Mutations in an antibody Fv directed at a Knr4/Smi1-like protein

The starting design was an antibody Fv modelled against a bacterial Knr4/Smi1-like domain-containing protein, which it met mainly through its light chain (LC), with support from its heavy chain (HC). All structures and outcomes described here were computed, and no affinity was measured. Numbering runs sequentially along each chain.

Target sequence: MIDWATLFNESHPEAGASDEIIAQFVASVLEPLSGEEIAVINRRQQNPFPKSDLLHATFRPFDPTHWVLPNPLLPASYLAFLRWSNGGAFRTGGREFGFFPALGSGCGVRAMMLGYELPEYMPGALPIAFNGGGTFYLLDMRKPARNGEYPIVCSHSGNLGWDADECVPIADSFPNACRGTVNVDELR

Starting design: VH: QVQLVESGPALVKPTQTLTLTCSFSGFSLDSDDIAVSWIRQPPGKALEWLALIWADDMKTYSSSLKTRLTISKDTSKSQVVLTMTNMDPVDTATYYCARMIKDEEIEVIYIDLWGRGTLVTVSS VL: QPVLTQPPSASGTPGQRVTISCSGSSSKFYKQGVSWYQQVPGTAPKLLIYGNDQRPSGVPDRFSGSKSATSASLAISGLQSEDEADYYCAAGPPGFLTPYVFGGGTKLTVL

LC CDR3 lay against target Phe100, Tyr116, Phe130 and Ser157 and a glycine-rich loop. LC CDR1 paired its lysines with target Glu117 and Glu166, while HC CDR2 rested on target Phe130 and Gly132. Each new design was built from the best so far, the incumbent, and compared with it.

With HC Thr60 to Arg in place, the binder was predicted to bind far worse. The threonine had packed against target Phe130, whereas the variant could not be placed reliably on the target. A long, charged side chain may have fitted poorly between the aromatic ring and the neighbouring glycine loop.

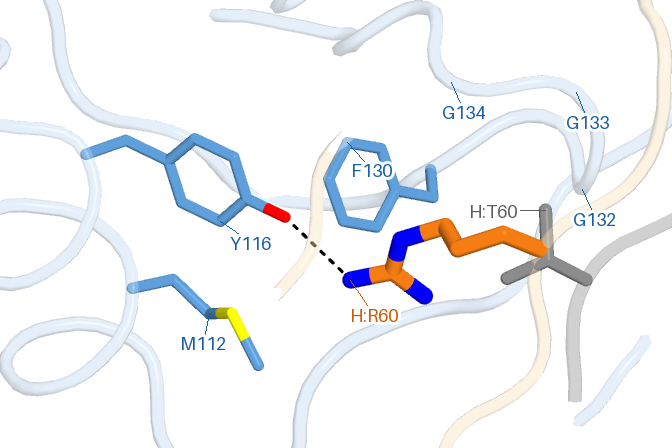
HC Thr60 to Arg near target Phe130 and Gly132 to Gly134, with the old side chain gray, the new one orange and target residues blue. Each close-up shows one of several predicted models, with close polar atoms joined by dashes; a bond that most other predictions lack is treated as absent in the text.

For LC Thr98 to Asp, predicted binding was much lower. The threonine had hydrogen bonded to target Ser157, and the variant yielded no dependable binding geometry. Aspartate can also accept hydrogen bonds, but its charge may have been costly to shield from water here.

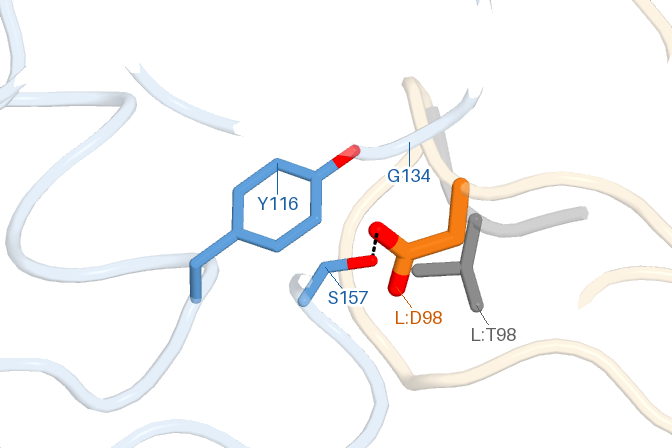
LC Thr98 to Asp with target Tyr116, Gly134 and Ser157.

According to the model, LC Gln32 to Asn likely had little effect on binding. The glutamine had hydrogen bonded to the backbone of target Gly158, while the shorter asparagine made no persistent contact. That bond therefore seemed dispensable, and the starting design remained the incumbent.

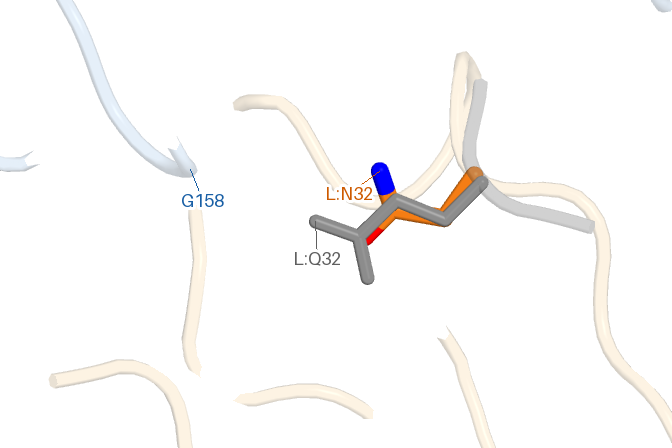
LC Gln32 to Asn with target Gly158.

The design carrying LC Pro99 to Ser was expected to bind far more weakly. The proline had packed against target Gly133, Gly134 and His156, and with serine the complex became uncertain. Glycines leave their backbone open to close packing, so the ring plausibly both covered this surface and held the binder's loop in shape.

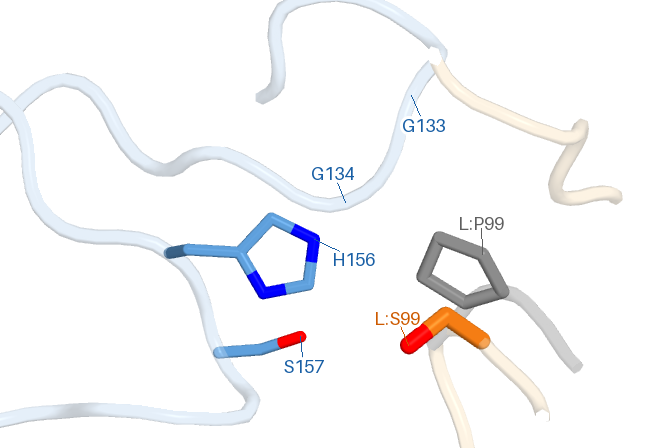
LC Pro99 to Ser with target Gly133, Gly134, His156 and Ser157.

For LC Phe96 to Leu together with LC Pro99 to Val, computed binding fell steeply. LC Phe96 had formed a hydrogen bond to target Tyr116 through its backbone, LC Pro99 had covered the glycine loop, and no reliable arrangement emerged without them. The effects could not be separated, although the serine result suggested that losing the proline might suffice.

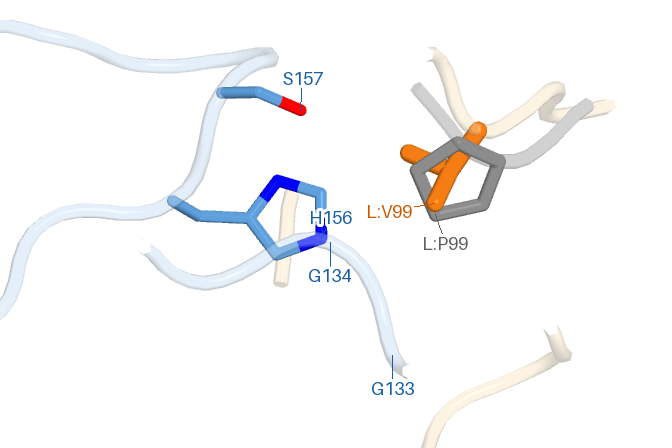
LC Pro99 to Val with target Gly133, Gly134, His156 and Ser157.

The model indicated that LC Lys28 to Tyr greatly diminished binding. The lysine had formed a salt bridge with target Glu166, hydrogen bonded to the backbone of target Leu160 and packed against target Tyr121 and Asn159. The variant's position was unresolved, plausibly because a rigid, neutral ring could not replace a flexible chain ending in a positive charge.

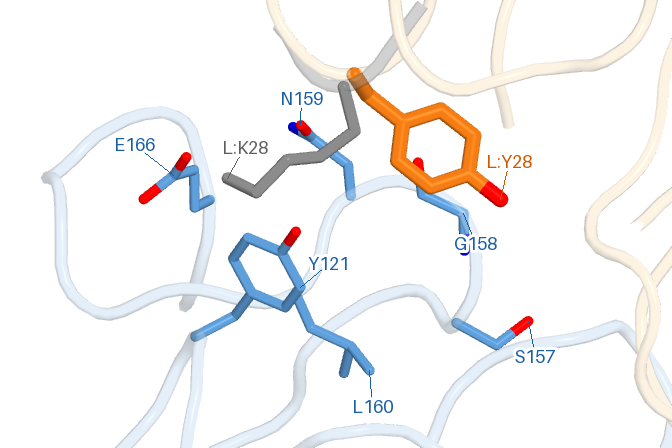
LC Lys28 to Tyr, laid onto the earlier design's pose, with target Tyr121, Asn159, Leu160 and Glu166.

With LC Lys31 to Arg in place, the binder was predicted to bind better, and this design became the incumbent. Both residues formed a salt bridge with target Glu117 and packed against target Tyr121, so the contacts alone did not explain the gain. Arginine's flat, charged head may have suited the adjacent carboxylate and aromatic ring better.

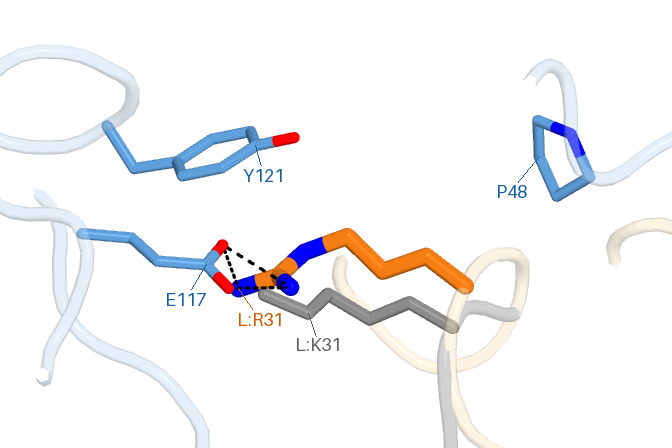
LC Lys31 to Arg with target Pro48, Glu117 and Tyr121.

For LC Lys28 to Met combined with LC Arg31 to Gln, predicted binding was far lower. The original residues had paired with target Glu166 and Glu117, respectively, and the variant had no trustworthy placement. Both replacements kept a long side chain but removed its charge, which suggested that charge mattered without showing which site mattered more.

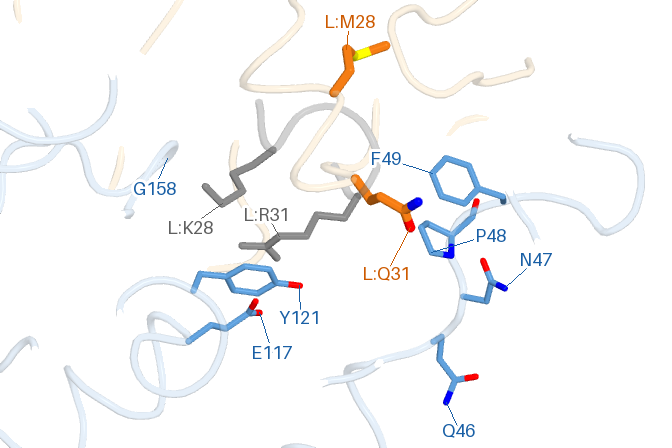
LC Lys28 to Met and LC Arg31 to Gln, laid onto the earlier design's pose, with target Pro48, Phe49, Glu117 and Tyr121.

According to the model, LC Thr98 to Ile likely weakened binding greatly. The threonine had both packed against and hydrogen bonded to target Ser157, whereas the isoleucine design settled into no clear complex. Isoleucine kept the branching but added bulk and lacked the hydroxyl. Together with the aspartate result, this pointed to a preference for a small, neutral, polar residue.

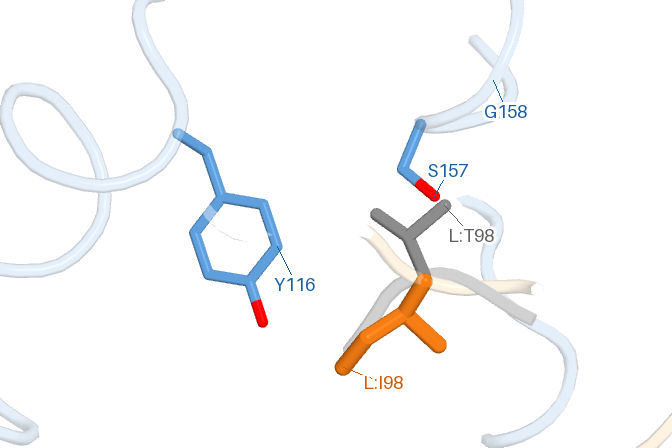
LC Thr98 to Ile with target Tyr116, Ser157 and Gly158.

The design carrying HC Trp54 to Asp and LC Pro94 to Thr was expected to bind far better, and it became the incumbent. HC position 54 made no lasting target contact before or after. LC Pro94 had made none either, but the threonine hydrogen bonded to the backbone of target Gly115 and packed against target Glu117. Elsewhere, HC Lys66 gained packing against target Gly132 and LC Lys28 against target Asn159, while LC Pro99 lost touch with target His156. The threonine offered the more visible explanation, but neither mutation was tested alone.

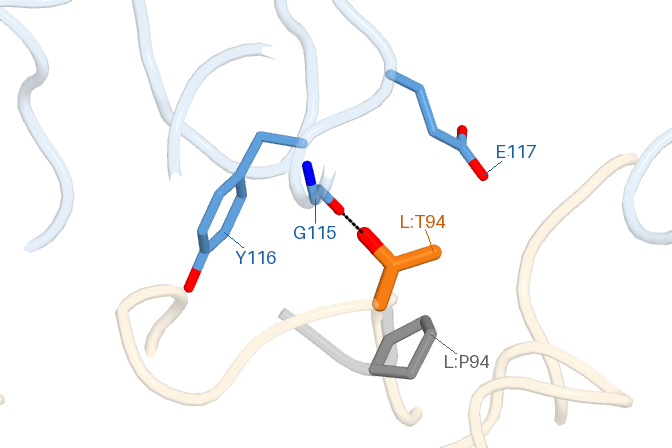
LC Pro94 to Thr with target Gly115, Tyr116 and Glu117.

For LC Thr98 to Asp on this new background, computed binding was much lower. The aspartate kept a hydrogen bond to target Ser157 but packed against target Tyr116 instead of the serine. HC Ser63 and LC Ser26 gained hydrogen bonds to the backbone of target Gly133 and Gly158, respectively. However, the salt bridge from LC Lys28 to target Glu166 was lost, as were the contacts of LC Gln32 with target Gly158 and HC Lys66 with target Gly132. Keeping the local hydrogen bond was apparently not enough.

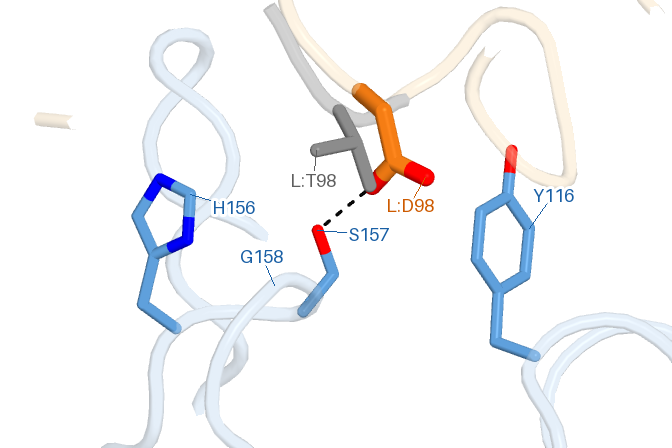
LC Thr98 to Asp with target Tyr116, His156, Ser157 and Gly158.

The model indicated that LC Ser26 to Lys with LC Thr98 to Leu diminished binding. The serine had only grazed target Gly158 and Asn159, and the lysine packed against the latter. The leucine still packed against target Ser157 but lost the hydrogen bond, and LC Ser27 lost its bond to target Asn159. The decline fitted a preference for threonine at LC position 98, though the lysine's share was unknown.

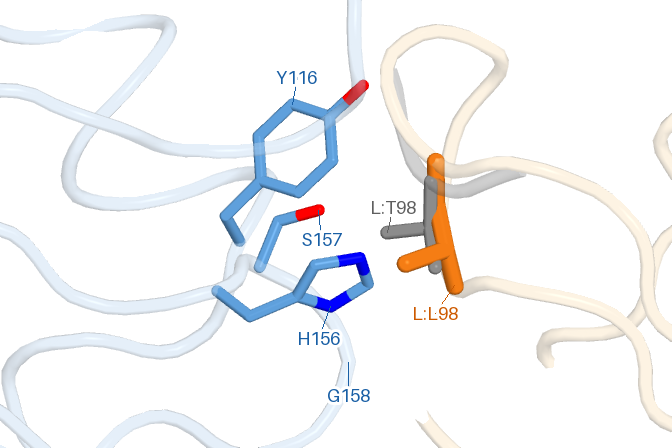
LC Thr98 to Leu with target Tyr116, His156, Ser157 and Gly158.

With HC Tyr61 to Gly and LC Arg31 to Gly in place, the binder was predicted to bind far worse. The tyrosine had formed a backbone-to-backbone hydrogen bond with target Gly132, and the arginine had engaged target Glu117 and Tyr121. The variant could not be positioned with confidence. Glycine could in principle keep the backbone bond, so added flexibility, the missing salt bridge or both may have been responsible.

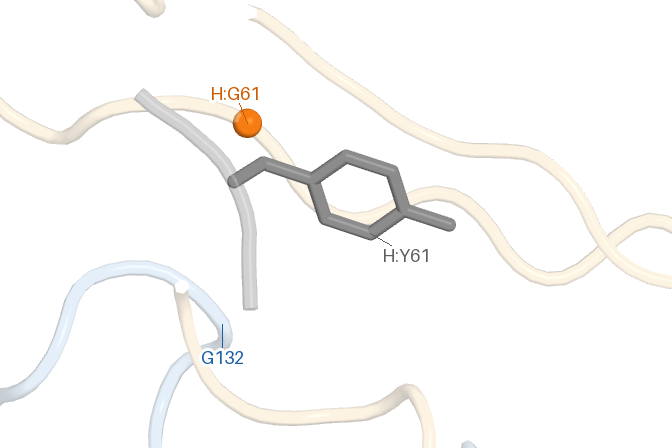
HC Tyr61 to Gly with target Gly132.

For LC Gln32 to Arg, predicted binding was higher, and this design became the incumbent. The hydrogen bond to the backbone of target Gly158 disappeared, and the arginine found no stable partner. LC Pro2 also lost its packing against target His156, and LC Ser27 its bond to target Asn159. The contacts did not explain the gain, though they agreed with the asparagine result that the glutamine's bond was expendable.

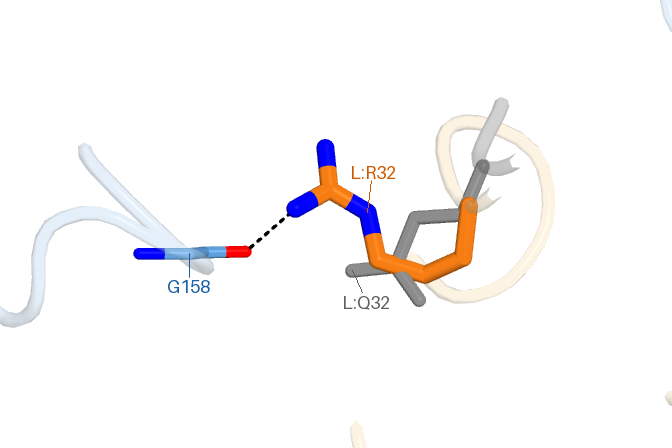
LC Gln32 to Arg with target Gly158.

According to the model, HC Thr60 to Asn with LC Tyr30 to Val likely left binding about the same, and the incumbent stayed. The asparagine packed against target Phe130 as the threonine had, while the valine lost the tyrosine's contact with target Pro48. LC Pro2 regained target His156, LC Arg31 hydrogen bonded to the backbone of target Gly158, and LC Arg32 packed against target Arg44. Both mutations may have been tolerated, or their effects may have cancelled.

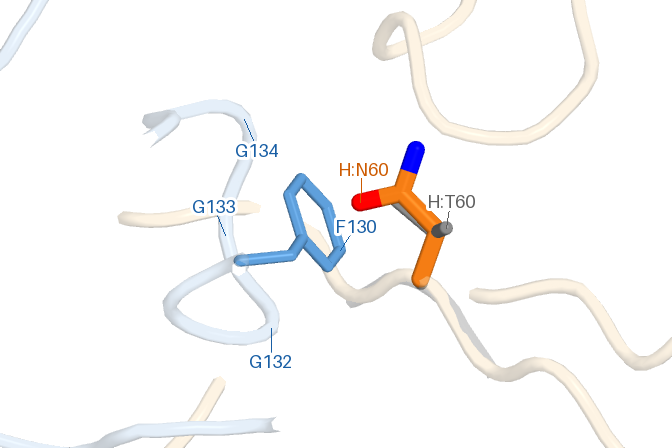
HC Thr60 to Asn with target Phe130 and Gly132 to Gly134.

The best design overall thus carried HC Trp54 to Asp, LC Lys31 to Arg, LC Gln32 to Arg and LC Pro94 to Thr. It was predicted to bind far better than the start, with a confidently modelled interface, although the contacts first seen for LC Thr94 did not persist in it.

Final design: VH: QVQLVESGPALVKPTQTLTLTCSFSGFSLDSDDIAVSWIRQPPGKALEWLALIDADDMKTYSSSLKTRLTISKDTSKSQVVLTMTNMDPVDTATYYCARMIKDEEIEVIYIDLWGRGTLVTVSS VL: QPVLTQPPSASGTPGQRVTISCSGSSSKFYRRGVSWYQQVPGTAPKLLIYGNDQRPSGVPDRFSGSKSATSASLAISGLQSEDEADYYCAAGPTGFLTPYVFGGGTKLTVL

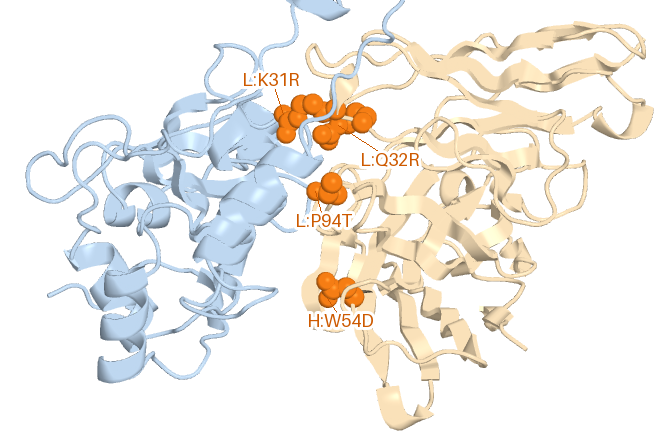
The whole final complex, with the target pale blue, the binder pale orange and side chains that differ from the start as orange spheres.

Taken together, the predictions favored positive side chains facing the target's glutamates: lysine at LC 28 for Glu166, and arginine over lysine at LC 31 for Glu117 and Tyr121. In LC CDR3 they favored threonine at 98 against target Ser157 and proline at 99 against the glycine loop. LC Leu97, which packed among target Phe100, Met112, Tyr116, Phe130 and Phe136, appeared to be the hydrophobic anchor but was never varied, nor was HC Lys66, which paired with target Glu96. A compact, neutral residue suited HC 60 beside target Phe130. Arginine at LC 32 and the pairing of HC Asp54 with LC Thr94 were also favored, for less clear reasons. The changes to avoid, on these predictions, were removing the positive charges at LC 28 and 31, adding negative charge or hydrophobic bulk at LC 98, replacing LC Pro99 and placing arginine at HC 60.